The target is a DUF86 domain-containing protein from the Bacteroidota/Chlorobiota group.

Target sequence: MFEEEEESNKVKKSALFIKANEIYVLVSKIASLIPEEDSLLSSFRDIIIEDAFTICSKVAGAYNSDIYEVRMESAVLIRKAALDLKLQYHNLKAFEFREIEYYPLIIGHIEEFRLLFLDWVDTFDETDKLEDEWGLFS

Starting nanobody (VHH), numbered sequentially along the chain: EVQLVESGGGLVQPGGSLRLSCAASGYTSSIFLMGWYRQAPGKGREFVAAITDTGFTAYADSVKGRFTISRDNSKNTVYLQMNSLRAEDTAVYYCAADLLGGELFDYWGQGTQVTVSS

Structure prediction before any mutation:
């Protein structure tokens, strides 16, 4: 998918993307504390990094789209990644990640993102819909 | 560059209370995270508490229910209210700040001594 440099700079200045990037950076910092020798914790580390990346990449890809279906599909994936990221607290705690005490900071930033996300979703214009051959947006 | 100045440390009896303050200066925008660490003699520096710019908090299990972190964004000051102090809380307490970038909590104050002793 192509994105022009001017459009990319516009996304990077948005409050939504800035908060998504803050989540990704914070998740990356906390994930680096997960010990590599614990294979189960290591897999959860990979999962939370991937979820945080998904939030950023989908915001970047969809923020400037004029197509309702593209925005909504990205929004659904962002929501799933954010919810999964919050719930991963329970797995990391259950498998005794020693640095779990930082995780509430991630959860707090996700809540801040969610408020900005609501503002973004409110801008979606259903009159810009395309026919969906798969029947999800008909 | 960001400078952090702690105050409020001292000598206190077990069960007592202290309130630490940390003022941040030399910055041009909101500080992403502020927090407190402590280092007891002969031990590594350990996480105590942190707070986001919008007031979400995290605490070490060892201090939950006894310590409260708070923040005044208009003054860029973070506080640590320490209640029900125990001998195990004796440490140098460091203020820390994170401006988003580098490692987790890249900026550190000079520390303030807290001693809990009868």
């Amino acid at each position: 998918m192509f994105e022009e440099e001017e459009e990319s700079n516009k996304v990077k200045k948005s409050a939504l993307f800035i908060k998504a990037n803050e989540i990704y950076v914070l998740v990356s910092k906390i994930a680096s504390l997960i010990p590599e020798e614990d294979s189960l914790l290591s897999s959860f580390r990979d999962i939370i990094i991937e979820d945080a990346f998904t939030i950023c990449s989908k915001v970047a890809g969809a923020y400037n789209s004029d197509i309702y279906e593209v925005r909504m599909e990205s929004a659904v994936l962002i929501r799933k990644a954010a919810l999964d990221l919050k719930l991963q607290y329970h797995n990391l705690k259950a498998f005794e990640f020693r640095e779990i005490e930082y995780y509430p900071l991630i959860i707090g930033h996700i809540e801040e993102f969610r408020l900005l996300f609501l503002d973004w979703v409110d801008t979606f214009d259903e009159t810009d819909k395309l026919e969906d051959e798969w029947g999800l947006f008909s | 560059e960001v400078q952090l100045v702690e105050s409020g440390g001292g000598l206190v009896q077990p069960g007592g209370s202290l309130r630490l303050s940390c003022a941040a200066s030399g910055y041009t925008s909101s500080i992403f995270l502020m927090g407190w660490y402590r280092q007891a003699p002969g031990k590594g520096r350990e996480f105590v508490a942190a707070i986001t710019d919008t007031g979400f908090t995290a605490y070490a299990d060892s201090v939950k229910g006894r310590f409260t972190i708070s923040r005044d964004n208009s003054k860029n000051t973070v506080y640590l209210q320490m209640n029900s102090l125990r001998a195990e809380d004796t440490a140098v307490y460091y203020c820390a700040a994170d401006l988003l970038g580098g490692e987790l909590f890249d900026y550190w104050g000079q520390g303030t001594q807290v001693t809990v002793s009868s």

Every structure and every effect on binding described here is a computed prediction, not a measurement.

Design 1. Should G102W, in the binder's CDR3, be considered a predicted downgrade from the reference, meaning the best design so far?

Result: Yes, a downgrade. Glycine only grazes target K29, and with tryptophan the binder cannot be placed reliably. The loop may need glycine's flexibility or small size.

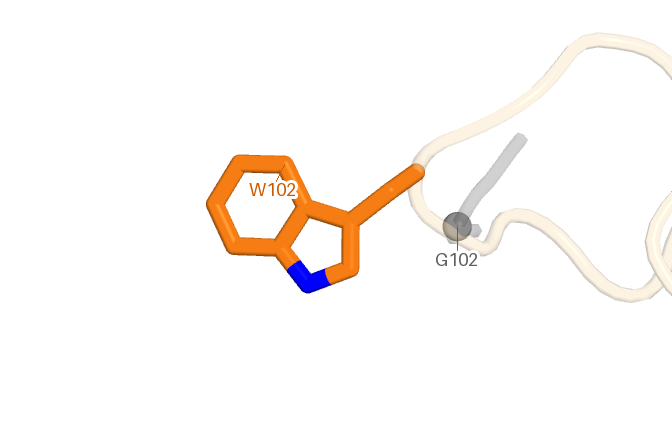
G102W, with no target residue near enough to draw; close-ups show the old side chain in gray, the new in orange and target residues in blue. These views use one predicted model apiece and draw its polar contacts as dashes; the text counts only contacts that most of the models share.

Design 2. How is predicted binding affected by L33R in CDR1?

Result: Very negatively. Binder L33 rests against target L105, whereas the arginine variant has no dependable binding mode. A long, charged side chain probably suits this hydrophobic contact poorly.

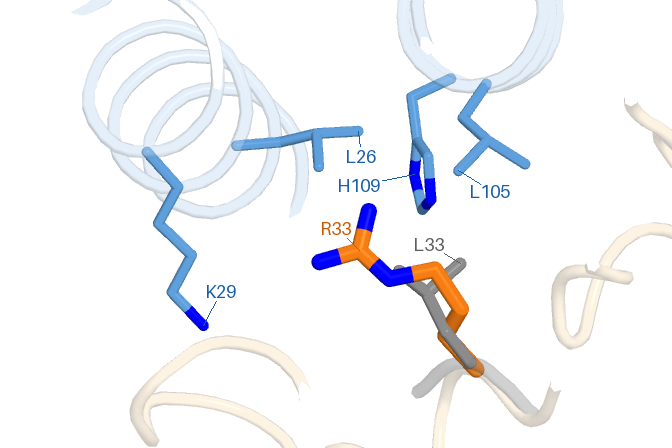
L33R laid onto the earlier pose, with target L26, K29, L105 and H109.

Design 3. If we make L33I in the binder instead, do we lose predicted affinity?

Result: Yes, it falls sharply. Leucine's packing against target L105 gives way to an uncertain pose. Isoleucine is similarly hydrophobic and branches nearer the backbone, but the contacts do not explain so large a loss.

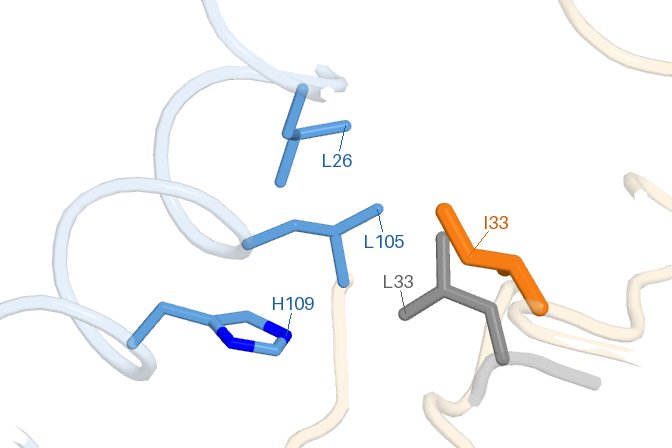
L33I with target L26, L105 and H109.

Design 4. Does F56V in CDR2 help or hurt modelled binding?

Result: It helps greatly, and this design becomes the reference. Phenylalanine lies against target G108, E111 and E112; valine meets L105, G108 and H109, a less acidic patch that plausibly suits a compact hydrophobic group. Binder T52 also gains a hydrogen bond to target H109, and binder G102 a backbone hydrogen bond to target K29.

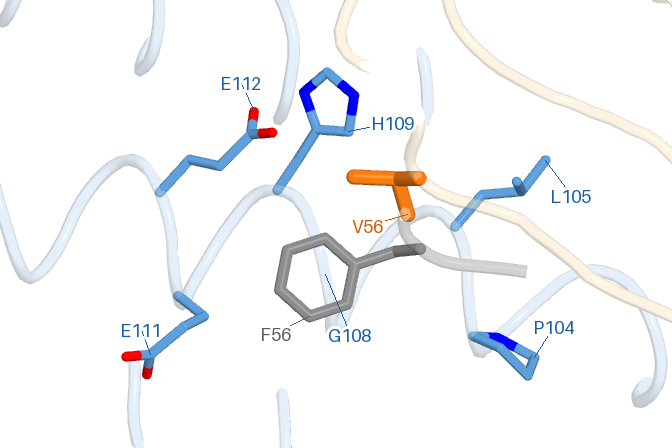
F56V with target L105, G108, H109, E111 and E112.

Design 5. Is A58L in CDR2 a predicted downgrade from the reference?

Result: Yes, a large one. Alanine sits against target L105, and with leucine no convincing complex emerges. There may be too little room for the larger side chain.

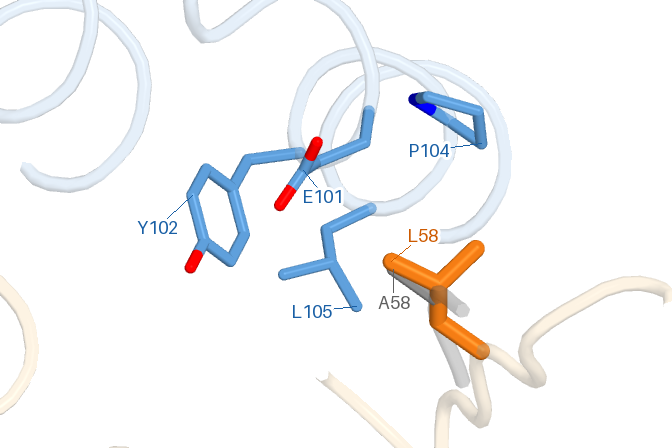
A58L with target E101, Y102, P104 and L105.

Design 6. How does L104V in CDR3 affect computed binding?

Result: Very negatively. Leucine contacts target K29 and Y102, while valine contacts target K29 and L33. Binder F105 picks up packing with Y102, evidently without compensating. Leucine's longer reach toward that aromatic ring may matter.

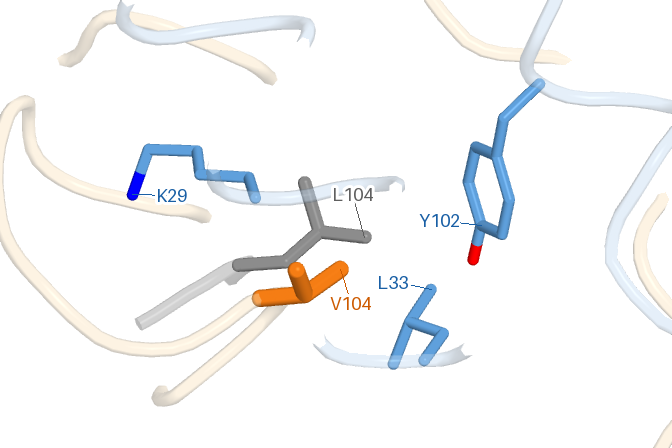
L104V with target K29, L33 and Y102.

Design 7. If we make T54S in CDR2, do we lose predicted affinity?

Result: No, we gain it, and the substitution joins F56V in the reference. Both residues hydrogen-bond to target E112, so the contacts leave the gain unexplained. Shedding the methyl group may let the hydroxyl settle more comfortably.

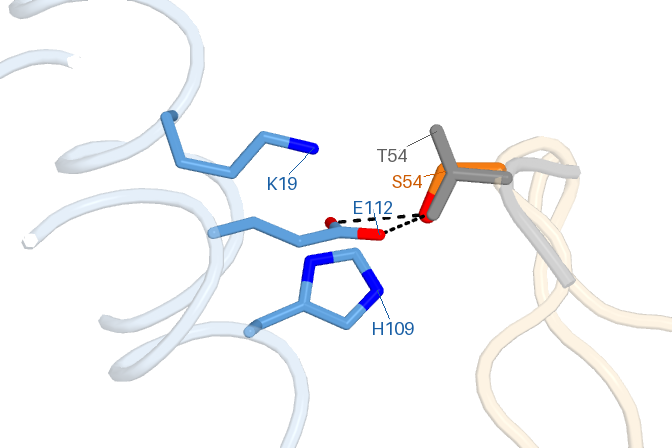
T54S with target K19, H109 and E112.

Design 8. Do A50G and Y59T in CDR2, together with L104S in CDR3, help or hurt predicted binding?

Result: They hurt badly, leaving no reliable pose. In the reference, binder A50 and Y59 only brush target L105 and E101, respectively, while binder L104 packs against target K29 and Y102. Losing that packing is a plausible cause, but the three effects cannot be separated.

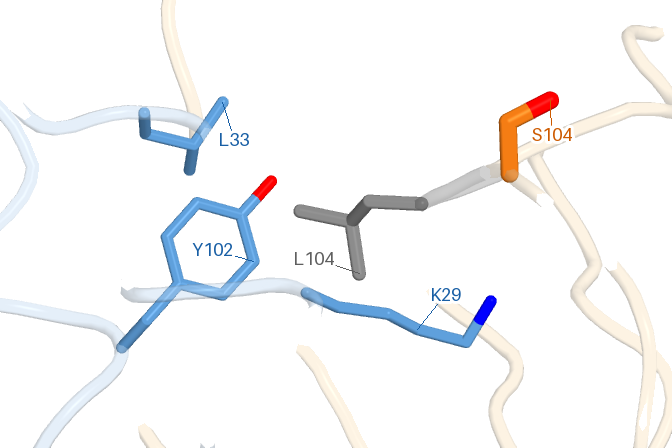
L104S with target K29, L33 and Y102.

Design 9. Should binder substitution L33I, now made alongside F56V and T54S, be considered a predicted downgrade?

Result: No, essentially a lateral move, and the reference keeps leucine. Both side chains contact target L105, and binder L99 gains a backbone hydrogen bond to target K29. The contrast with design 3 suggests that the altered CDR2 helps the interface tolerate this substitution.

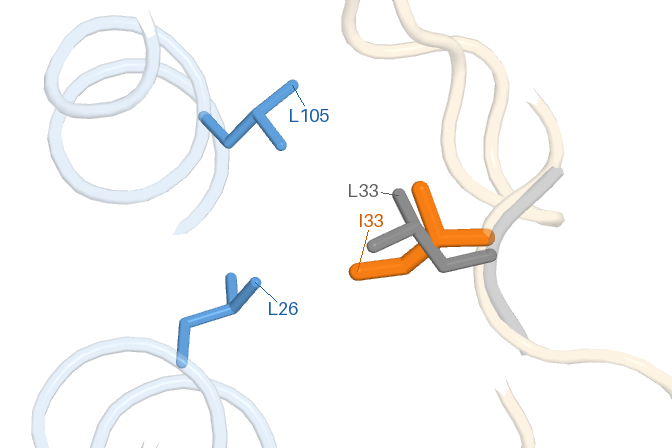
L33I with target L26 and L105.

Design 10. How is modelled binding affected by G101D in CDR3?

Result: It isn't, really, and glycine stays. Glycine skims target V25 and K29, and aspartate skims only K29. Despite the opposite charges, no salt bridge appears.

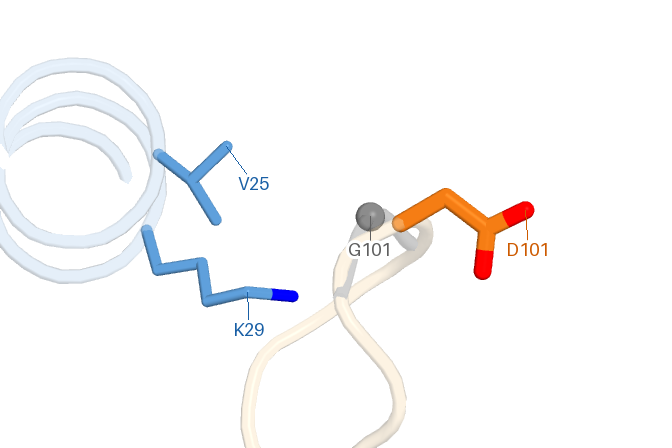
G101D with target V25 and K29.

Design 11. If we make L99R, E103P and F105M in CDR3, do we lose predicted affinity?

Result: No, we gain it, and all three enter the reference. Binder position 99 goes from a glancing contact with target K29 to a backbone hydrogen bond, while position 103 does the reverse. Binder F105 lightly touches target Y102, whereas methionine finds no steady partner.

Elsewhere, binder S54 gains a hydrogen bond to target H109, binder L104 adds packing with target L33, and binder D98 loses packing with target K29. The loop may settle differently, but no single substitution can take the credit.

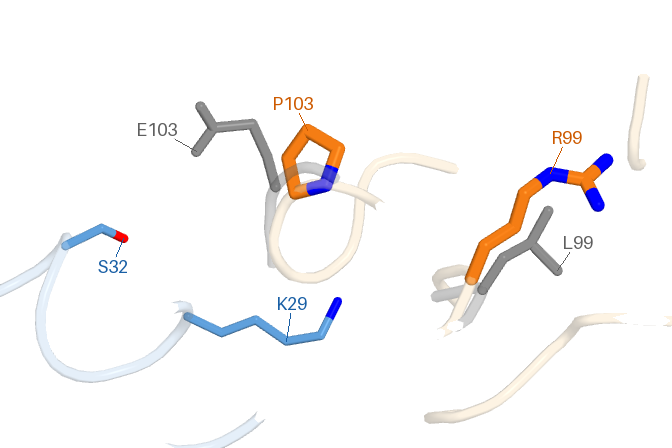
L99R and E103P with target K29 and S32.

Design 12. Does V56S in CDR2 help or hurt computed binding?

Result: It hurts greatly. Serine hydrogen-bonds to the backbone of target L105 but gives up valine's packing against L105, G108 and H109. One polar bond seems a poor exchange for that nonpolar fit, so smallness alone is unlikely to explain valine's advantage over phenylalanine.

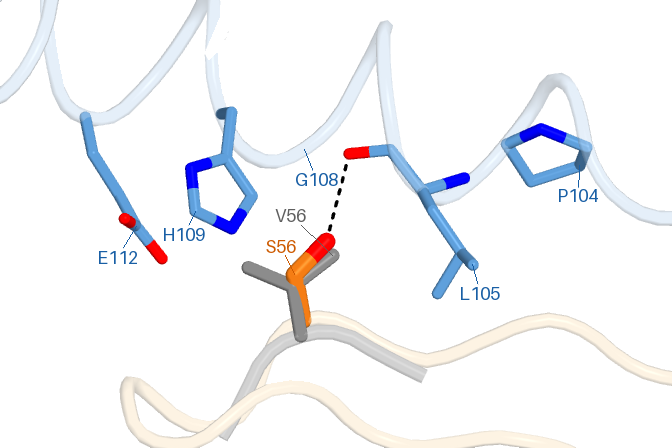
V56S with target L105, G108 and H109.

Design 13. Is binder substitution A58L a predicted downgrade when made on the present reference?

Result: Yes, again a large one. This time leucine can be placed, adding target Y102 to alanine's partners, P104 and L105. However, binder S54 loses its hydrogen bond to target H109, and binder D61 loses both its backbone hydrogen bond and its like-charge encounter with target E101. The added bulk probably displaces the surrounding interface.

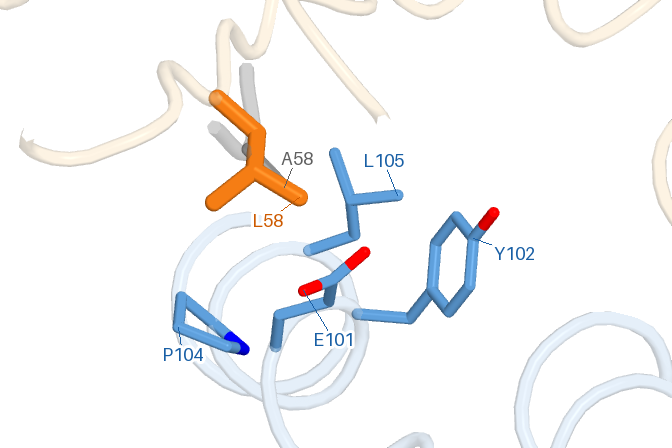
A58L with target E101, Y102, P104 and L105.

Design 14. How is predicted binding affected by A58F at the same position?

Result: Very negatively. Alanine fits against target P104 and L105, whereas phenylalanine leaves the binder's placement uncertain. Together with both leucine designs, this suggests a tight space.

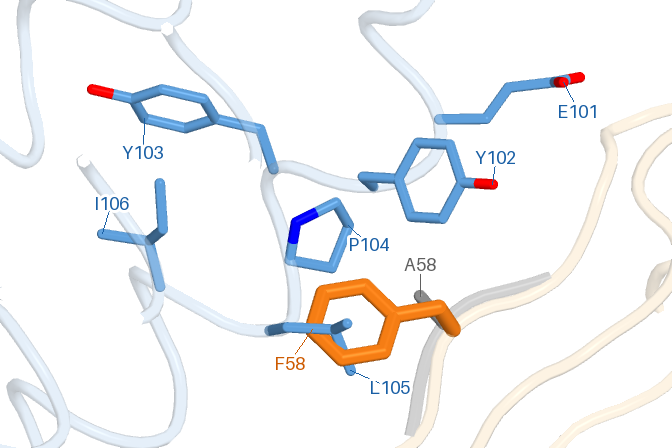
A58F laid onto the earlier pose, with target residues E101 through I106.

Design 15. If we make F32H, S54A and L100Y, one in each CDR, do we lose modelled affinity?

Result: Yes, it falls steeply. Binder F32 packs against target E22, L26 and H109, while histidine instead contacts and hydrogen-bonds to K29. Alanine lacks serine's hydrogen bonds to target H109 and E112. Tyrosine keeps leucine's contact with target V25 but not E22, and binder G102 loses its backbone bond to target K29. Any of these losses could contribute.

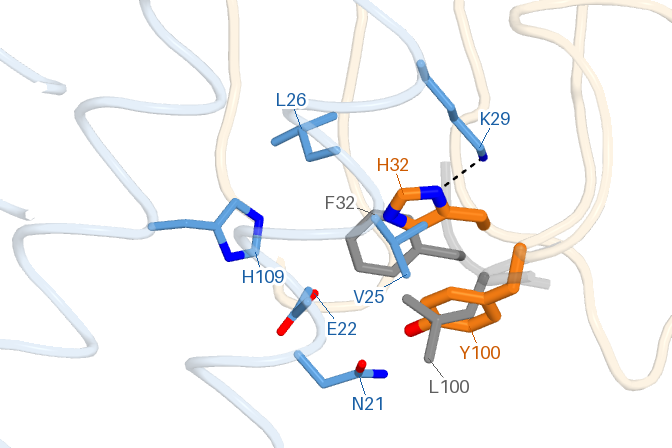
F32H and L100Y with target E22, V25, L26, K29 and H109.

Design 16. Do S54T and V56Y in CDR2, with R99E in CDR3, help or hurt predicted binding?

Result: They hurt greatly. Threonine keeps the hydrogen bond to target E112 but not H109. Tyrosine leaves target L105 and H109 and lies against G108 and E112, much like the original phenylalanine. Glutamate retains the backbone bond to target K29.

Binder F32, Y37 and T52 gain packing, while binder L100 loses contact with target E22. Designs 4 and 7 cast suspicion on the CDR2 substitutions, though the charge reversal may also matter.

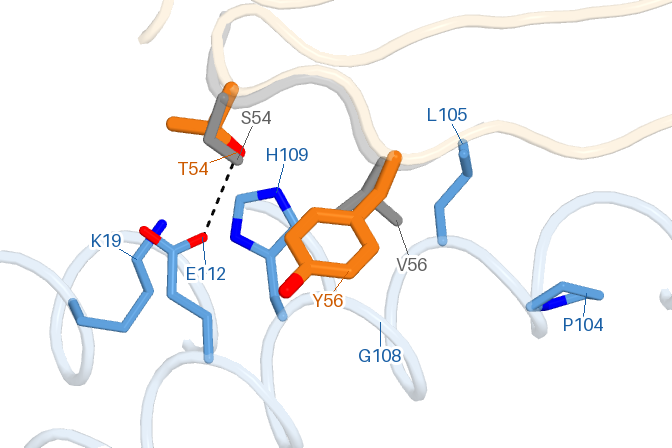
V56Y and S54T with target L105, G108, H109 and E112.

Design 17. Should the CDR3 combination R99S, L100D and P103V be considered a predicted downgrade?

Result: Yes, a downgrade. Serine loses arginine's backbone bond to target K29, and aspartate loses leucine's packing against target E22 and V25. Valine, like proline, only grazes K29. Binder F32 also loses contact with target E22, and binder S54 and G102 lose hydrogen bonds to target H109 and K29, respectively. Repulsion between the aspartate and E22 is plausible but is not tested alone.

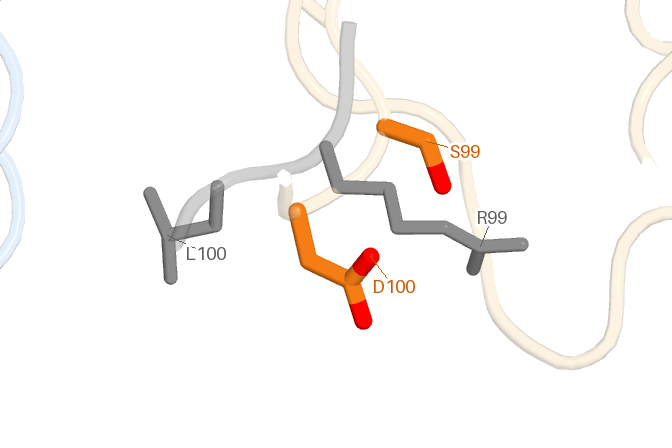
L100D and R99S, with the old binder laid onto the new pose and no target residue near enough to draw.

The best overall is design 11, which carries T54S, F56V, L99R, E103P and F105M. It is predicted to bind far better than the starting nanobody, with a confidently modelled interface.

Final sequence: EVQLVESGGGLVQPGGSLRLSCAASGYTSSIFLMGWYRQAPGKGREFVAAITDSGVTAYADSVKGRFTISRDNSKNTVYLQMNSLRAEDTAVYYCAADRLGGPLMDYWGQGTQVTVSS

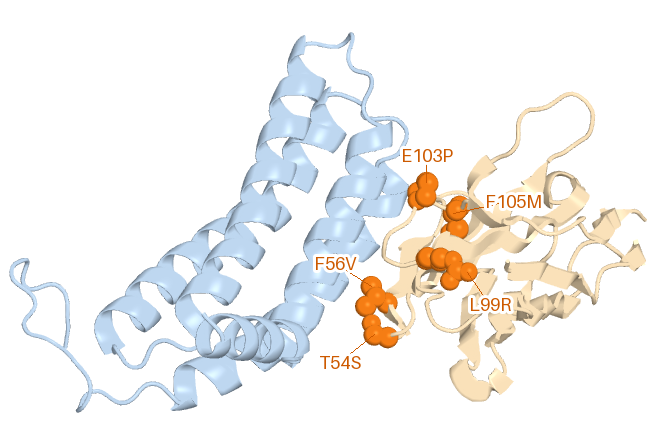
The final complex, with the target pale blue, the binder pale orange and side chains that differ from the start as orange spheres.

The predictions favor closely fitting nonpolar side chains against the target's helical surface around P104, L105, G108 and H109. On the binder, that means valine at 56, alanine at 58 and leucine at 33, where isoleucine is tolerated in only one of two backgrounds. Beside them, small hydroxyl residues supply hydrogen bonds: binder T52 to target H109, and binder S54 to target H109 and E112.

In the favored model, binder F32 and L100 cover the target's E22, V25 and L26 patch, and binder L104 spans target K29, L33 and Y102. Target K29 also takes a salt bridge from binder D98 and backbone hydrogen bonds with binder R99 and G102, which suggests that CDR3's shape matters. Framework residues Y37, F47 and D61 meet the target at E101 and Y102, although no design tests their importance.

The predictions argue against bulk at binder positions 58 and 102, arginine at 33, an aromatic ring or serine at 56, and shortening L104. They also favor preserving F32 and L100, though that evidence comes only from combined substitutions.